User: How does a nanobody grip a small helical protein whose surface mixes exposed tryptophans and leucines with charged side chains? The target is a carrier domain-containing protein from Microcystis.

Target sequence: MTPQDPYRIKLNDLIREGISDPAIVLTADLHLEEDLGIDSLDKWELLARIEKEFNISLGWESLQKVDTVRSLYDIVSDALNNL

Starting nanobody: QVQLQESGGGLVQAGGSLRLSCAASGRGFRIDTSGWFRQAPGKEREFVAAIRWSSGTTNYADSVKGRFTISRDNAKNTVYLQMNSLKPEDTAVYYCAAHARRYGGPPKLYWGQGTQVTVSS

Modelled complex:
């Protein structure tokens, strides 16, 4: 997954909707909860928004693996590559 | 370990109502978030509703907004899903899920075994 992929841009937009600070710069190593304040309920909502936006199914067991921005990139990339 | 047990499923006519319950049991745990998912035959498991235990904040799938209500009882470690105005499209196995943490441990996702809801036209 490269930083220039079009769906990565849209995915970042969805992540930012869950963050109160609009100036925050997303990097792949940031933790969703500790660095961005995206807790477990926010993660559940985020996955639902991603499924709708990209018209994909993520498998809800993936919630156990969602920790960093990178982990979310990887989960979505895997789902898109298996369409 | 944390165990989730669903109840309240069954057969109901379109337009009817059902109330699902999910009781969490075990020792030394705290629930962060609870919710309901459903899986219809031949489809992927989909999100229905969730509630944050600390604040009571809720979130719903668009397909159930206005018809379903999630709630919790902190004293009983139980979450409920009140389902009104049921449609045949709501037919599925409904699964309770919880992000919970044991004392001193990381949060984990737990699933119940599921309860069948069948809505006949």
């Amino acid at each position: 997954m490269t930083p220039q992929d079009p769906y990565r841009i849209k995915l970042n937009d969805l992540i930012r909707e869950g963050i109160s600070d609009p100036a925050i710069v997303l990097t792949a190593d940031l933790h969703l909860e500790e660095d961005l304040g995206i807790d477990s309920l926010d993660k559940w909502e985020l996955l639902a928004r991603i499924e709708k936006e990209f018209n994909i199914s993520l498998g809800w067991e993936s919630l156990q693996k969602v920790d960093t921005v990178r982990s979310l990139y990887d989960i979505v990339s895997d789902a898109l590559n298996n369409l | 370990q944390v165990q989730l047990q669903e109840s309240g499923g069954g057969l109901v006519q379109a337009g009817g109502s059902l109330r699902l319950s999910c009781a969490a049991s075990g020792r030394g745990f705290r629930i962060d978030t609870s919710g309901w998912f459903r899986q219809a035959p031949g489809k992927e498991r989909e999100f229905v509703a969730a509630i944050r235990w600390s604040s009571g904040t809720t979130n719903y799938a668009d397909s159930v907004k206005g018809r379903f209500t999630i709630s919790r009882d902190n004293a009983k470690n139980t979450v409920y899903l009140q389902m009104n105005s049921l449609k045949p499209e709501d037919t599925a196995v409904y699964y309770c899920a919880a992000h919970a943490r044991r004392y001193g441990g990381p949060p984990k996702l737990y699933w119940g075994q599921g309860t069948q809801v069948t809505v006949s036209s």

Expert: It has to cover the greasy groups while giving the nearby charges suitable partners. Every structure and binding verdict here comes from computation, not experiment. Numbering runs sequentially along each chain, not by an antibody scheme.

At the start, the binder's Phe37, Phe47 and Trp111 lie against the target's Trp60, and both phenylalanines also meet its Trp44. Binder Arg52 pairs with target Asp39 and Asp42, and binder Asp62 with target Lys52.

User: What does Gly35→Arg do in the binder's CDR1?

Expert: Predicted binding is sharply reduced. The glycine grazes the target's Trp44, and with arginine no reliable pose emerges. A long, charged side chain probably lacks room there.

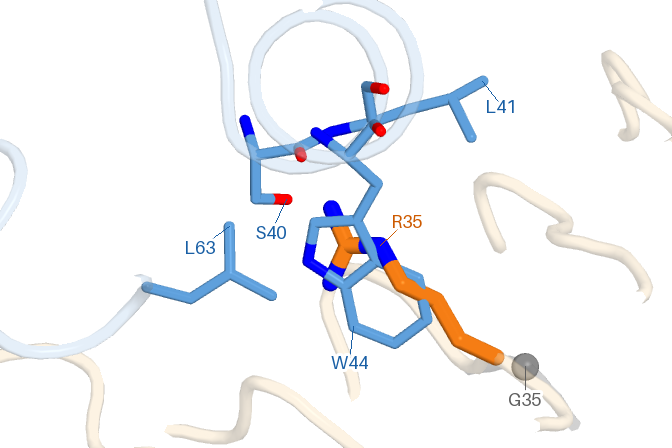
Gly35→Arg laid onto the earlier pose near target Ser40, Leu41, Trp44 and Leu63, with the old residue gray, the new one orange and the target's residues blue. Here and below, any dashes link polar atoms that lie close in one sampled model; the discussion ignores those that don't recur across predictions.

User: And Ala97→Val, in CDR3?

Expert: It scores far below the starting design. The alanine also just reaches the target's Trp44, and valine leaves the complex without a dependable model. Its two extra methyl groups may crowd that ring.

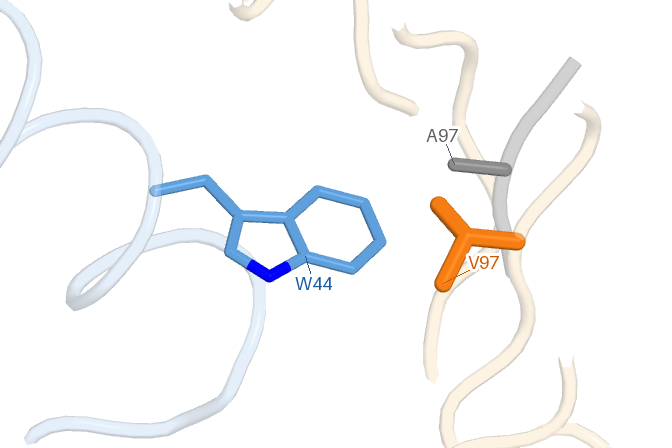
Ala97→Val beside target Trp44.

User: What about Lys108→Leu, further along CDR3?

Expert: Predicted binding is improved, making this the working design. Neither side chain keeps a steady hold on the target, but a salt bridge appears between binder Arg101 and target Glu33. The benefit may be indirect, through the way the loop settles.

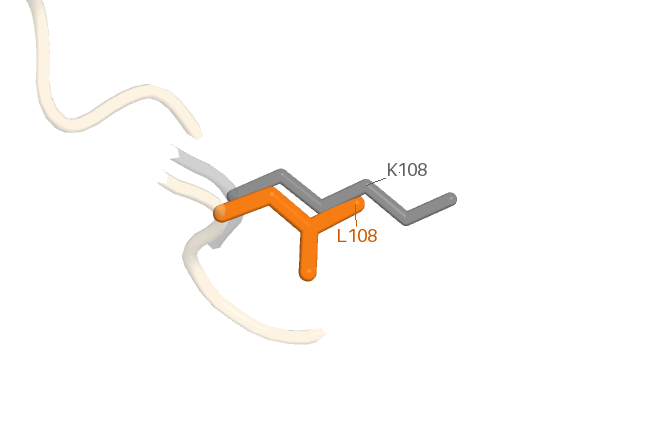
Lys108→Leu, with no target residue near enough to draw.

User: How does Ile51→Leu fare in CDR2?

Expert: The swap is expected to reduce affinity greatly. Isoleucine only brushes the target's Leu41, yet leucine yields no convincing pose. So light a contact doesn't explain that; the branching may matter for supporting CDR2.

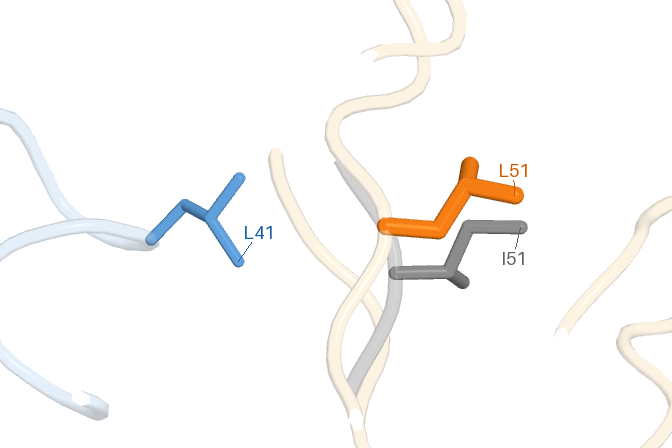
Ile51→Leu near target Leu41.

User: And Leu109→Ile, in CDR3?

Expert: It scores below the working design. Leucine rests against the target's Leu63 and Gln64, with a hydrogen bond from its backbone to Gln64. Isoleucine keeps that bond and the Leu63 contact but stops packing on Gln64, which may account for the drop. Binder His99 also loses its packing against target Trp44.

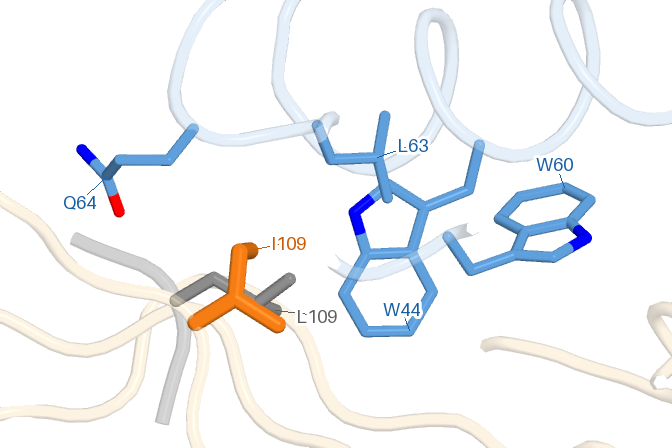
Leu109→Ile with target Trp44, Trp60, Leu63 and Gln64.

User: What happens with Asn59→Thr in CDR2?

Expert: This one is expected to enhance affinity, and it joins Leu108 in the working design. Asparagine leans on the target's Glu45, whereas threonine only skims Glu45 and Leu41. The contacts offer no clear reason, though threonine's branched shape generally suits a β-strand.

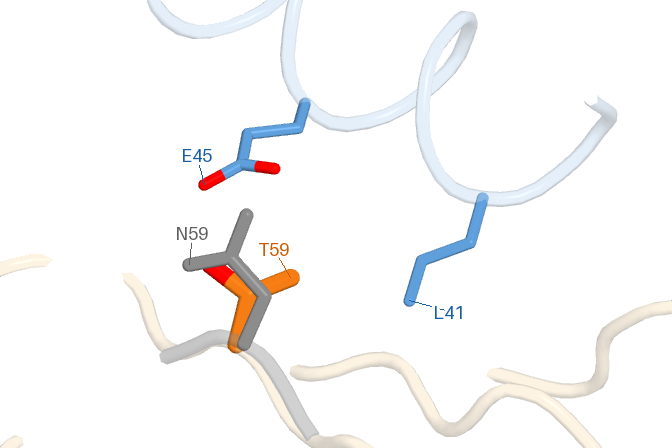
Asn59→Thr near target Leu41 and Glu45.

User: And Asp32→Gly, in CDR1?

Expert: Predicted binding is greatly reduced. Both residues make only glancing contact with the target's Ser40, while binder His99 loses contact with target Leu63. Glycine might loosen the loop, but the contacts say little about so large a fall.

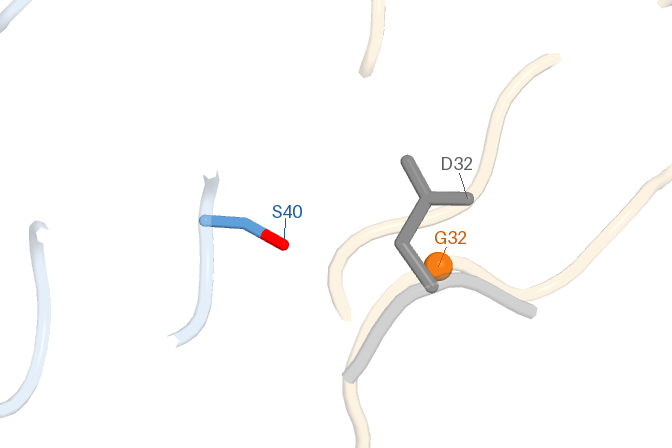
Asp32→Gly near target Ser40.

User: What does this round's Gly35→Thr do?

Expert: It lands far below the working design. As with arginine, the glycine's light touch on target Trp44 gives way to no trustworthy pose. Even a small, uncharged side chain seems too much here.

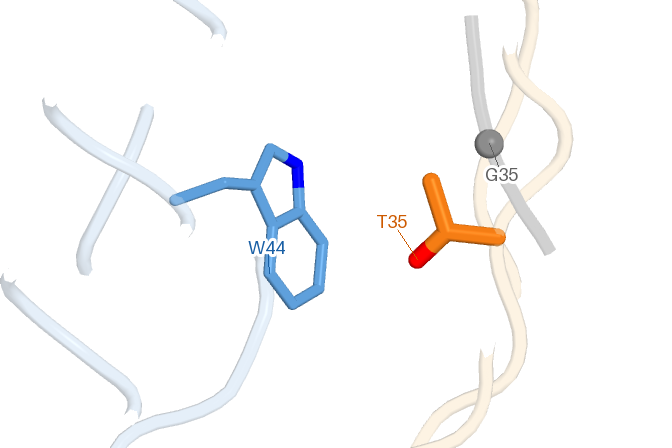
Gly35→Thr beside target Trp44.

User: What about Leu109→Ile again, now with Thr59 present?

Expert: This time predicted binding is improved, and Ile109 is carried forward. Isoleucine keeps leucine's packing on both target Leu63 and Gln64, along with the backbone hydrogen bond. Binder Arg45 gains a salt bridge to target Glu61, although binder Glu44 also nears that like charge, and binder His99 lets go of target Trp44 and Leu63.

His99 loses its Trp44 packing in both attempts, so the retained Gln64 contact and the new salt bridge are likelier explanations. A swap's effect can depend on the rest of the sequence.

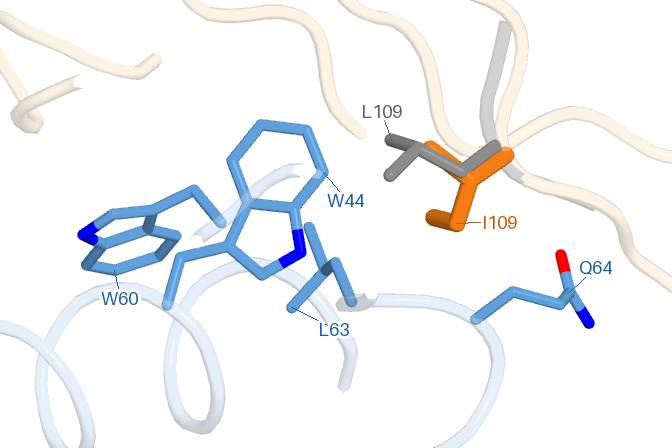
Leu109→Ile in the Thr59 design, with target Trp44, Trp60, Leu63 and Gln64.

User: How does Asp32→Tyr/Leu108→Glu/Ile109→Ser do?

Expert: The trio is expected to reduce affinity, and the binder adopts a different pose. Its Tyr32 has no steady partner, and position 108 moves from grazing target Gln64 to grazing Lys52. Ser109 gives up target Leu63 and Gln64 for a hydrogen bond to Glu45. Losing that nonpolar anchor could matter, but no single swap can be blamed.

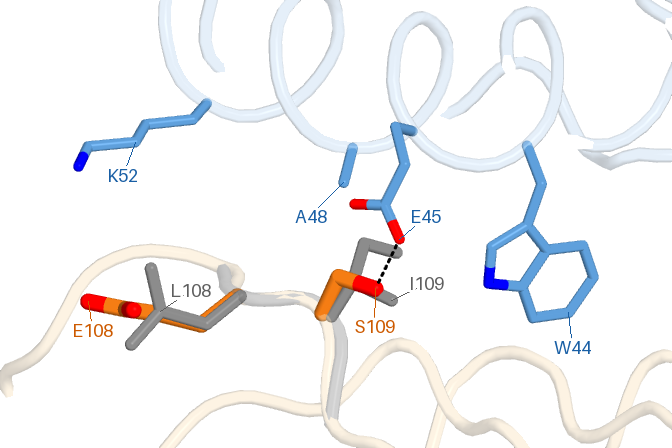
Ile109→Ser and Leu108→Glu, with the old binder laid onto the new pose near target Trp44, Glu45, Ala48 and Lys52.

User: And Asp32→Gly/His99→Glu/Gly105→Arg, across CDR1 and CDR3?

Expert: Together they score above the working design, and all three are kept. The binder's Gly32 still skims target Ser40, and its Arg105 finds no steady partner. Glu99 retains histidine's hydrogen bond to Ser40 but not its packing, and sits near the like charge of target Glu33. Meanwhile binder Arg101 regains its salt bridge to Glu33, and the backbone of binder Pro107 hydrogen-bonds to target Gln64.

Those links may outweigh the repulsion. The credit belongs to the combination, especially as Gly32 alone fares badly in an earlier design.

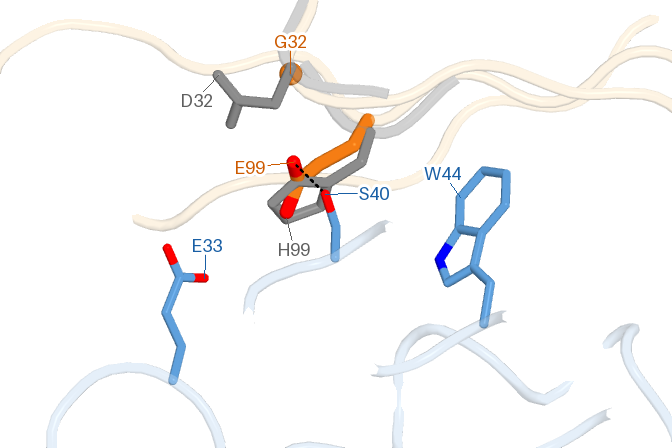
His99→Glu and Asp32→Gly with target Glu33, Ser40 and Trp44.

User: What comes of Gly35→Phe?

Expert: Predicted binding is reduced by a wide margin. The ring reaches target Trp44 and Leu63, and binder Phe47 gains contact with Trp44. However, binder Thr33 loses its packing on target Ser40 and Trp44 and its hydrogen bond to the Leu41 backbone. The added bulk apparently displaces a neighbor, consistent with all three replacements wanting more space than exists.

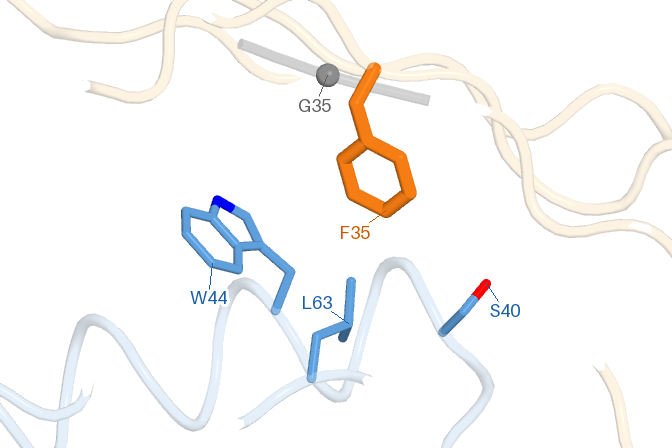
Gly35→Phe with target Ser40, Trp44 and Leu63.

User: And Ile109→Glu?

Expert: A large loss of affinity is expected. Glutamate still lies against target Leu63 and Gln64 and adds a salt bridge to target Lys43, and binder Phe47 and Ala97 pick up target Trp44. But binder Pro107 loses its bond to Gln64. Stripping water from a charge beside a leucine probably costs more than the new contacts return.

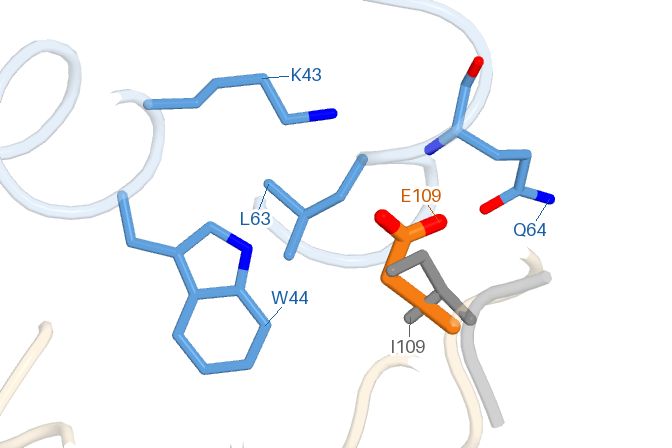
Ile109→Glu with target Lys43, Trp44, Leu63 and Gln64.

User: What about Ile109→Gln?

Expert: It scores below the working design, though less drastically than glutamate. Glutamine preserves isoleucine's contacts with target Leu63 and Gln64, and binder Glu99 settles against target Ser40, but the bridge from binder Arg101 to target Glu33 disappears. The two rounds suggest that this spot dislikes polarity, and a negative charge more so.

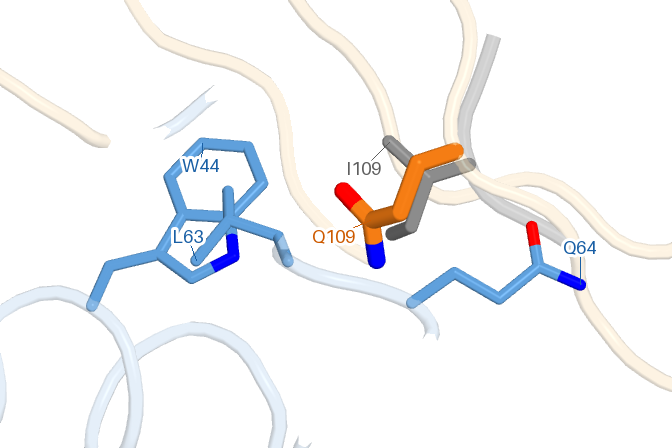
Ile109→Gln with target Trp44, Leu63 and Gln64.

User: How about Thr33→Met in CDR1?

Expert: Predicted binding is steeply reduced. Methionine covers the same target residues, Ser40, Leu41 and Trp44, but lacks the hydroxyl and loses the hydrogen bonds to Ser40 and the Leu41 backbone. Salt bridges from binder Arg52 to target Asp42 and from binder Arg101 to target Glu33 go too. Threonine's bonds likely position this whole region.

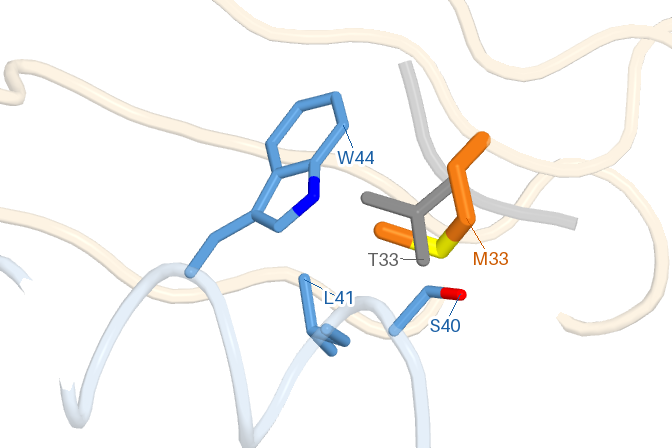
Thr33→Met with target Ser40, Leu41 and Trp44.

User: And Pro107→Phe, in CDR3?

Expert: That swap is expected to reduce affinity. Proline's backbone hydrogen bond to target Gln64 dwindles to a faint touch, and binder Arg101 parts from target Glu33. Proline's rigidity may hold the loop in a shape that allows both.

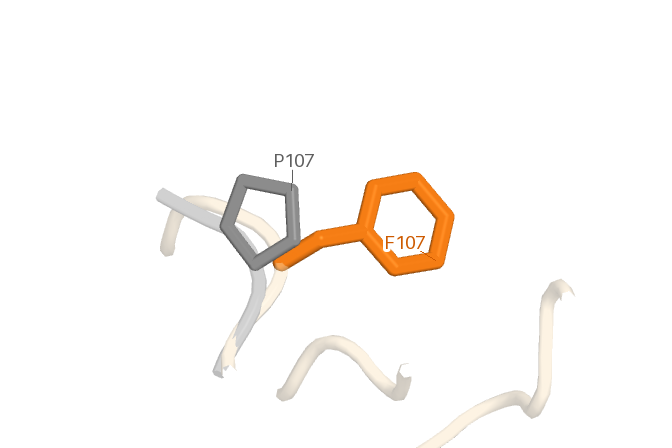
Pro107→Phe, with no target residue near enough to draw.

User: Which design comes out best overall?

Expert: The one carrying Asp32→Gly/Asn59→Thr/His99→Glu/Gly105→Arg/Lys108→Leu/Leu109→Ile. It scores far above the start, with a confidently modelled interface.

Final sequence: QVQLQESGGGLVQAGGSLRLSCAASGRGFRIGTSGWFRQAPGKEREFVAAIRWSSGTTTYADSVKGRFTISRDNAKNTVYLQMNSLKPEDTAVYYCAAEARRYGRPPLIYWGQGTQVTVSS

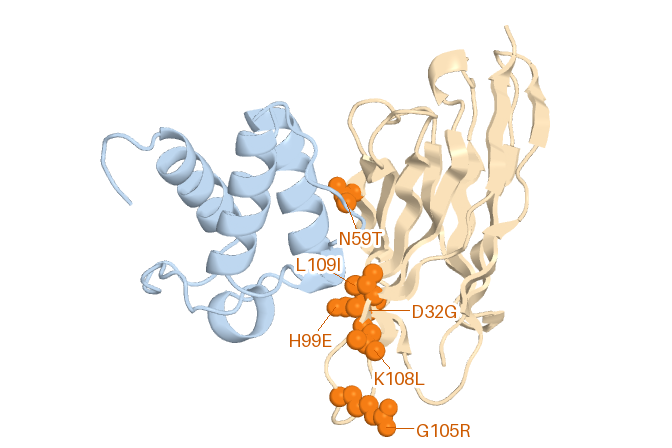
The whole final complex, with the target pale blue, the binder pale orange and the side chains that differ from the start as orange spheres.

User: So what does this target want from a binder?

Expert: The predictions favor a close fit around the target's Trp44, with glycine at binder position 35 and alanine at 97. They favor a small hydrogen-bonding threonine at 33 for target Ser40 and Leu41, and a branched nonpolar residue at 109 for target Leu63 and Gln64. The binder's Ile51, Pro107 and Leu108 seem to help through loop shape, and its Thr59 ends up hydrogen-bonded to target Glu45.

Binder Phe37, Phe47 and Trp111 cover target Trp60, though no round tests them. Around that core, binder Arg45, Arg52 and Arg101 meet target Glu61, Asp39/Asp42 and Glu33 respectively, while binder Asp62 meets target Lys52.

The predictions argue against added bulk at binder positions 35 and 97, polar side chains at 109, and trading Thr33's hydrogen bonds for packing alone.